Researcher: The target is the Clp protease adaptor ClpS from an Acidobacteriota bacterium: MTQTITRKEREDRSLEEKAPLFNVVLLNDDDHSYDYVIEMLQKIFCFSWQQAYDHAVEVDFTGRTILITCGLEEAQFARDQVHSYGVDHRIPHCRGSMSAIIEPAEPSAS

The starting nanobody, numbered sequentially along its chain, is: QVQLVETGGGLVQPGGSLRLSCTASGFTFSDKIMTWYRQAPGKQRELVAVISPDGDRTNYTDSVRGRFTISRDNTKNMVYLQMNSLKPEDTAVYYCNVLKIDSWGQGTQVTVSS

Modelled complex:
């Protein structure tokens, strides 16, 4: 017997707890290299190299990338880690960390 | 509903060239970052090249930089990968995709063998 669970039904089950979710969003700037972004994302979020690279491309090409979706306290902690990671020593004019923001997550529209 | 069809693979000798094509449908192609990935036997799928929606920005994994060129034609909903100076380590199944989307076509086999 093949169980068929629709994408919408699966996502609705994930939201049964009714807890609000938030996106942690990395914002682009010209003061940080690809190597910096990849290293930072691997360290803070435990991403594979490929996951970190995909995020670096997206933020570079579109201006933003959603890193994780989680509860508010975890999101605040993650944003704070991004803000405290430090300068990119490869870039002489770099003055500090990259910026991240927190935004309410939309329920998945599938 | 995303549909991606890769073509153009084949068997070539080291140093040869191939041009891969990807026909895309089921989404608004012109506003998406398009990608080429590859997967060699026993290895994880890896990103090879990416191209911005307007085609003005590109990036490549280090092992192909200078040898591969990604391009797109938004009027035909097509993405291309020009592969020059091919090496045996480029042997893989190649897939096109939208960045970060988990909907894959069949891919096209590229085999570089002396």
């Amino acid at each position: 017997m093949t169980q068929t669970i629709t994408r919408k039904e699966r996502e609705d089950r994930s939201l049964e707890e009714k807890a609000p979710l938030f996106n942690v969003v990395l914002l682009n700037d010209d003061d940080h290299s690809y190597d910096y972004v990849i290293e930072m994302l691997q360290k803070i979020f435990c991403f594979s190299w490929q996951q970190a690279y995909d995020h670096a491309v997206e933020v570079d090409f579109t201006g933003r990338t959603i890193l994780i979706t989680c509860g508010l306290e975890e999101a605040q902690f993650a944003r704070d880690q991004v803000h405290s990671y430090g300068v990119d020593h490869r870039i002489p004019h770099c003055r500090g960390s990259m910026s991240a923001i927190i935004e309410p997550a939309e329920p998945s529209a599938s | 509903q995303v549909q991606l069809v890769e073509t153009g693979g084949g068997l070539v000798q080291p140093g040869g060239s191939l041009r891969l094509s990807c026909t895309a449908s089921g989404f608004t192609f012109s506003d998406k970052i398009m990608t080429w990935y590859r997967q060699a036997p026993g290895k994880q799928r890896e990103l090879v090249a990416v191209i911005s929606p307007d085609g003005d920005r590109t990036n490549y994994t280090d092992s192909v930089r200078g040898r591969f060129t990604i391009s797109r034609d938004n009027t035909k909903n097509m993405v291309y990968l020009q592969m020059n100076s091919l090496k045996p380590e480029d042997t893989a199944v190649y897939y096109c995709n939208v960045l970060k989307i988990d909907s894959w076509g069949q891919g096209t086999q590229v085999t570089v063998s002396s």

Modeller: Every structure and change in binding here is a prediction, not a measurement.

Researcher: Tell me whether changing the binder's Leu99 to Tyr affects binding.

Modeller: It seems to: predicted binding weakens. Leu99, in CDR3, rests against the target's helical Asp54 and Glu58. A larger aromatic ring may fit poorly there, though the mutant has no reliable pose to confirm it.

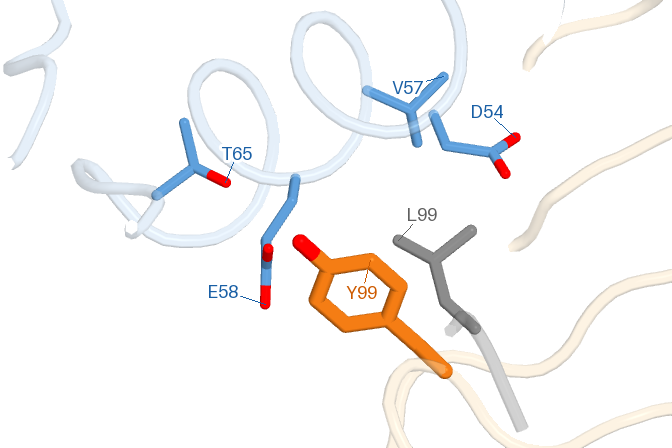
Leu99 to Tyr is overlaid on the parent's pose near the target's Asp54 and Glu58, with the old side chain gray, the new orange and target residues blue. The close-ups each come from a single predicted structure, whose polar contacts are dashed; a bond that most other predictions lack is treated as absent in the text.

Researcher: Do Val50 to Trp and Arg57 to Leu, both in CDR2, make the binder stickier?

Modeller: No, it is predicted to be less sticky. Val50 contacts the target's Val57 and Phe61. The binder's Arg57 lies against that Phe61 too, and holds the target's Asp60 through a salt bridge and a hydrogen bond to its backbone. Leucine's side chain can form neither bond, and tryptophan may be too bulky, but the mutant's placement is uncertain and either could be responsible.

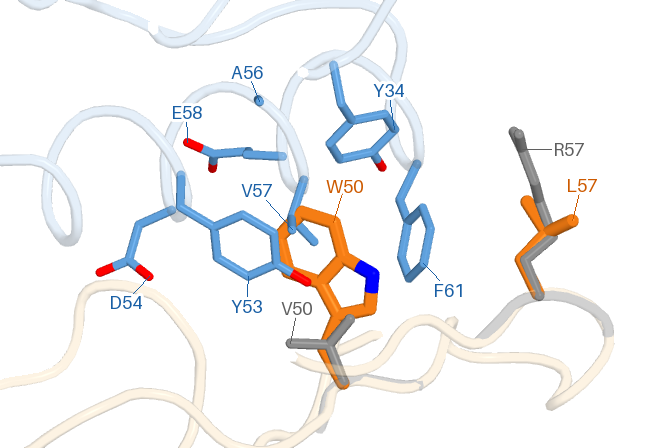
Val50 to Trp and Arg57 to Leu are overlaid on the parent's pose near the target's Val57 and Phe61.

Researcher: Do Lys32 to Tyr and Ser52 to Thr undermine what the parent does well?

Modeller: Yes, the prediction is weaker binding, without a dependable pose. Lys32 in CDR1 has no lasting target contact, while Ser52 in CDR2 sits against the target's Phe61. Threonine's extra methyl might crowd that ring, though the tyrosine could also matter.

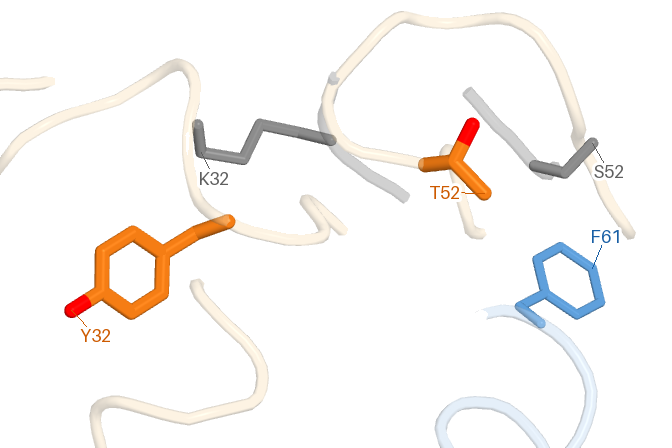
Lys32 to Tyr and Ser52 to Thr are shown with the target's Phe61.

Researcher: Do Ile33 to Leu and Thr58 to Leu affect binding?

Modeller: They appear to: computed binding weakens. Ile33 in CDR1 leans on the target's Phe61, which Thr58 in CDR2 only grazes. Isoleucine's branching may suit the ring better than leucine's, but the mutant's pose is unresolved and the effects cannot be separated.

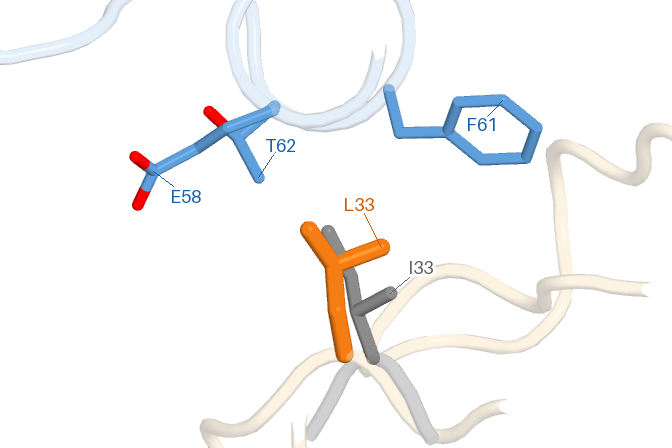
Ile33 to Leu is shown near the target's Glu58, Phe61 and Thr62.

Researcher: Is the binder stickier with Leu99 to Val and Lys100 to Leu in CDR3?

Modeller: Yes, it is predicted to be stickier, and this mutant becomes the parent. Lys100's salt bridge to the target's Glu58 disappears. Instead, Leu100 lies along the target's Asp54, His55 and Glu58, and its backbone hydrogen-bonds to Asp54. Val99 keeps only the Asp54 contact, and the binder's Val50 loses touch with the target's Val57. Even charged side chains offer carbon stems to pack against, so the closer fit may outweigh an exposed salt bridge. Credit belongs to the pair.

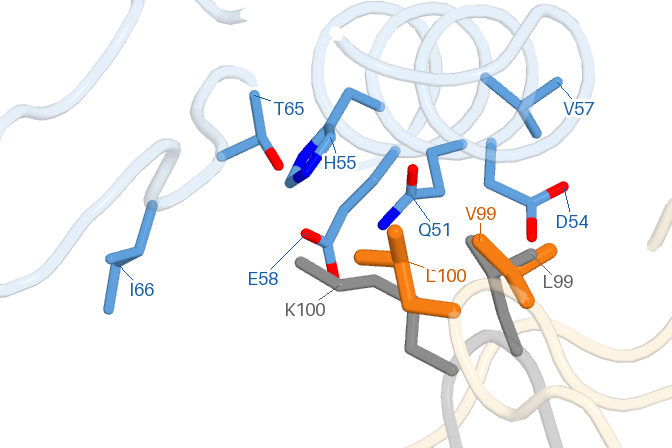
Leu99 to Val and Lys100 to Leu are shown beside the target's Asp54, His55 and Glu58.

Researcher: Do Thr58 to Val and Val99 to Arg undermine this parent?

Modeller: Yes, severely, according to the prediction. Thr58 just brushes the target's Phe61, and Val99 nestles against its Asp54. Arginine complements that acid in charge but may be too long for the space. With two substitutions and no trustworthy pose, that remains an inference.

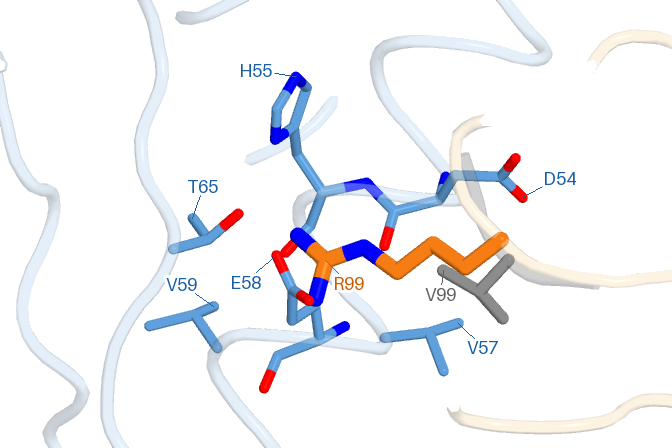
Val99 to Arg is overlaid on the parent's pose near the target's Asp54 and Glu58.

Researcher: Tell me whether Arg57 to Asp with Val99 to His affects binding.

Modeller: It seems to: modelled binding weakens, and the pose is uncertain. Aspartate puts a negative charge where Arg57 pairs with the target's negative Asp60, and is probably too short to keep the hydrogen bonds to the backbone of Asp60 and Phe61. Histidine also replaces compact valine with a ring beside the target's Asp54. Either could hurt.

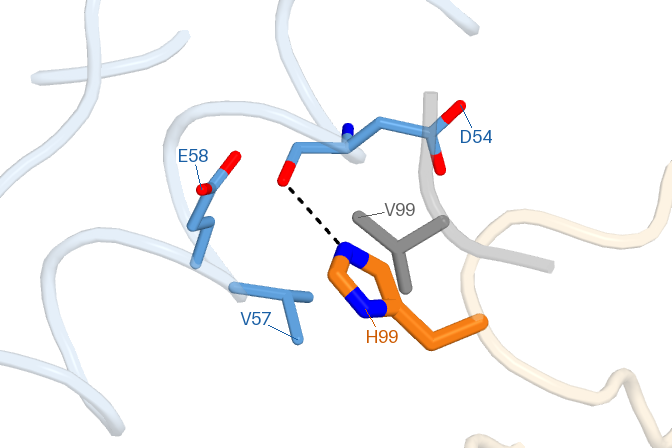
Val99 to His is shown near the target's Asp54, Val57 and Glu58.

Researcher: Does Arg57 to Tyr alone make the binder stickier?

Modeller: No, it is predicted to be far less sticky, with no settled pose. Tyrosine could in principle pack against the target's Phe61, but it cannot replace the salt bridge to Asp60. This single substitution suggests that arginine's charge and hydrogen bonding matter.

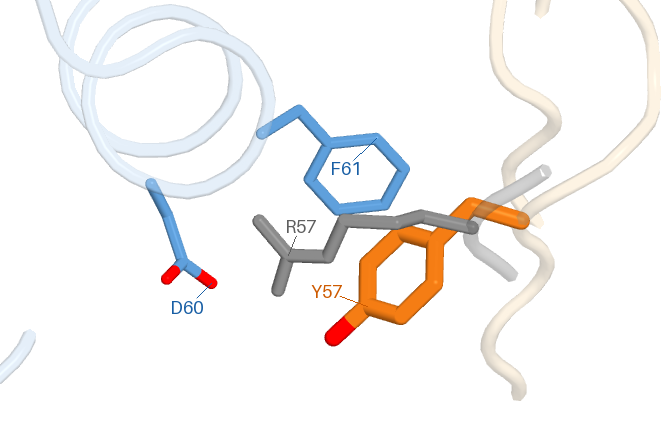
Arg57 to Tyr is shown beside the target's Asp60 and Phe61.

Researcher: Do Ser30 to Lys and Val50 to Ile undermine the parent's binding?

Modeller: No, they are predicted to build on it, and both carry forward. Position 30 in CDR1 makes no persistent contact either way. Ile50 keeps the target's Phe61 and regains its Val57. One extra carbon probably fills this hydrophobic patch better, although a contribution from lysine cannot be excluded.

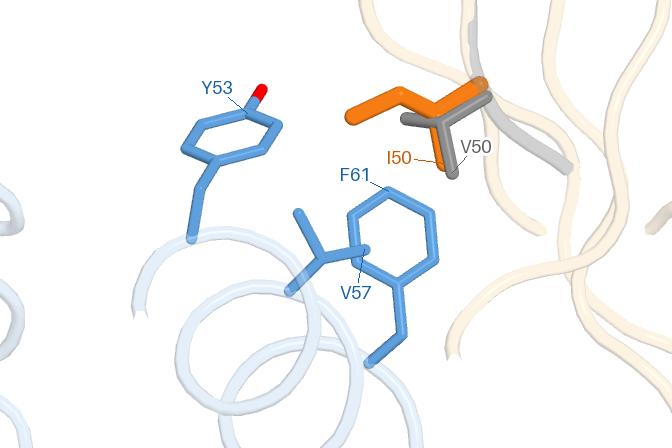
Val50 to Ile is shown with the target's Tyr53, Val57 and Phe61.

Researcher: Does Asn59 to Gln, in CDR2, affect binding?

Modeller: It appears to: predicted binding improves, making this mutant the parent. Asn59 only skims the target's Phe61, whereas the longer glutamine lightly touches both Phe61 and Tyr34. Extra reach may help, but such faint contacts explain little.

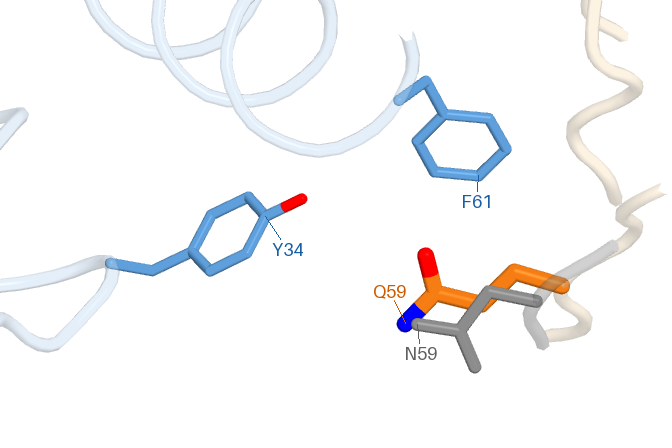
Asn59 to Gln is shown with the target's Tyr34 and Phe61.

Researcher: Does Ile50 to Met make it stickier?

Modeller: No, much less sticky in the prediction. Methionine touches the same target residues, Val57 and Phe61, while the binder's Ile33 loses contact with the target's Thr62. The contacts hardly account for so large a drop. Perhaps a flexible, unbranched chain fits less snugly than isoleucine.

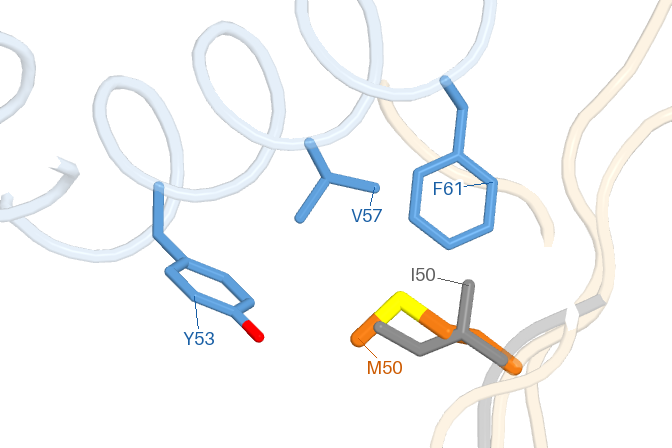
Ile50 to Met is shown with the target's Tyr53, Val57 and Phe61.

Researcher: Do Ile50 to Arg and Ser52 to Ala undermine the parent?

Modeller: Yes, predicted binding falls sharply. Arg50 retains the target's Val57 and Phe61, and adds packing and a hydrogen bond with its Tyr53. Ala52, like serine, touches Phe61. However, the binder's framework Tyr37 loses its hydrogen bond to the target's Gln50. Burying a charge in a hydrophobic patch may cost more than the new contacts repay, though losing serine's hydroxyl could contribute.

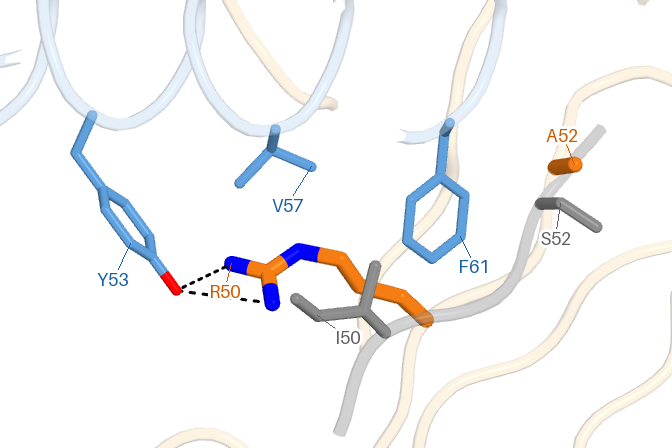
Ile50 to Arg and Ser52 to Ala are shown with the target's Tyr53, Val57 and Phe61.

Researcher: Tell me whether Ile33 to Tyr and Ile50 to Val affect binding.

Modeller: They seem to: computed binding weakens greatly, leaving no credible pose. In the parent, Ile33 fits among the target's Val57, Glu58, Phe61 and Thr62, where tyrosine may be too large. Valine also trims the side chain that covers the target's Val57 and Phe61 from position 50.

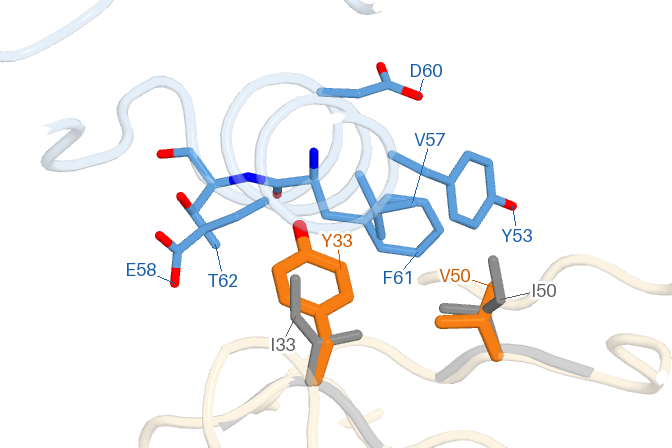
Ile33 to Tyr and Ile50 to Val are overlaid on the parent's pose near the target's Val57, Glu58, Phe61 and Thr62.

Researcher: Do Lys32 to Arg in CDR1 and Pro53 to Ser in CDR2 make the binder stickier?

Modeller: Yes, the mutant is predicted to be stickier and becomes the parent. Neither position steadily touches the target before or after, and Ile33 even loses the target's Thr62, so contacts don't explain the gain. Replacing rigid proline might let the loop settle differently.

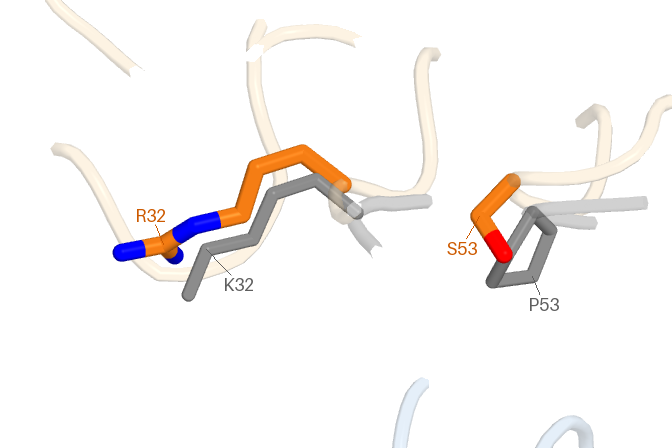
Lys32 to Arg and Pro53 to Ser are shown, with no target residue near enough to draw.

Researcher: Do Ile50 to Val and Arg57 to Lys undermine what this parent does well?

Modeller: Yes, modelled binding is weaker. Both positions still touch the target's Phe61, but Val50 no longer reaches its Val57, and Lys57 loses the salt bridge and hydrogen bond to its Asp60. Positive charge alone apparently doesn't preserve arginine's bonds, though either loss could drive the decline.

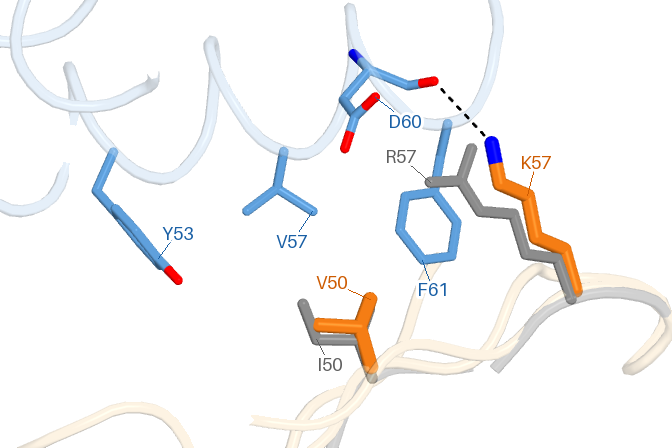
Ile50 to Val and Arg57 to Lys are shown with the target's Val57, Asp60 and Phe61.

Researcher: Does Ser52 to Tyr affect binding?

Modeller: It appears to: predicted binding weakens drastically. Serine sits directly against the target's Phe61, and there is probably no room for another ring, although the mutant's pose is too uncertain to show a clash.

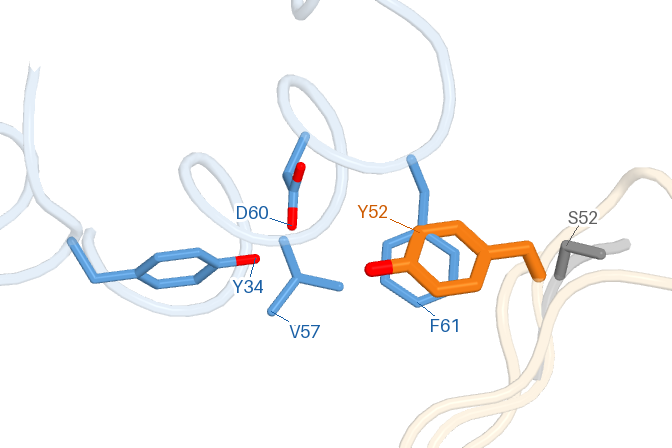
Ser52 to Tyr is overlaid on the parent's pose near the target's Asp60 and Phe61.

Researcher: Which design comes out best overall?

Modeller: The one combining Ser30 to Lys, Lys32 to Arg, Val50 to Ile, Pro53 to Ser, Asn59 to Gln, Leu99 to Val and Lys100 to Leu. It is predicted to bind far better than the start, with a confidently modelled interface: QVQLVETGGGLVQPGGSLRLSCTASGFTFKDRIMTWYRQAPGKQRELVAIISSDGDRTQYTDSVRGRFTISRDNTKNMVYLQMNSLKPEDTAVYYCNVVLIDSWGQGTQVTVSS

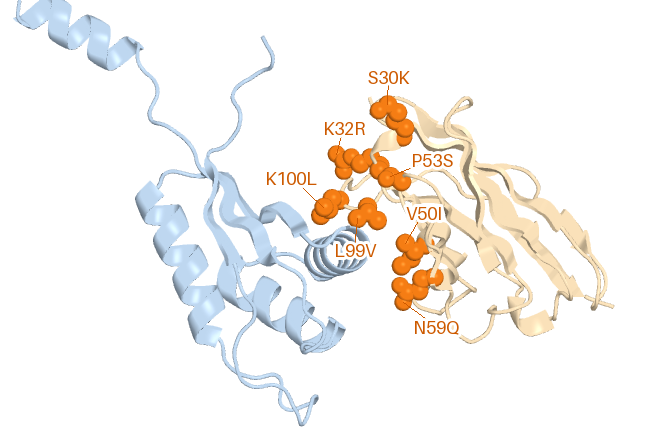
The final complex shows the target in pale blue and the binder in pale orange, with side chains that differ from the start as orange spheres.

Researcher: What does this target want from a binder?

Modeller: The predictions favor a close fit around the target's Phe61 and neighboring Val57. The binder supplies branched hydrophobic Ile33 and Ile50, small Ser52, and Gln59 at the edge. Its Arg57 lies against Phe61 while bonding to the target's Asp60. Further along the helix, they favor compact Val99 paired with Leu100 over the target's Asp54, His55 and Glu58. The binder's framework adds Tyr37, hydrogen-bonded to the target's Gln50, and Leu47 against its Tyr53.

On the binder, the predictions argue against replacing Arg57, putting methionine at 50, or placing tyrosine at 52 or 99. Paired substitutions also caution against a ring at 33, and against rings or arginine at 50 and 99. Although this surface is acidic, the predictions favor well-fitting side chains over simply adding positive charge at the interface.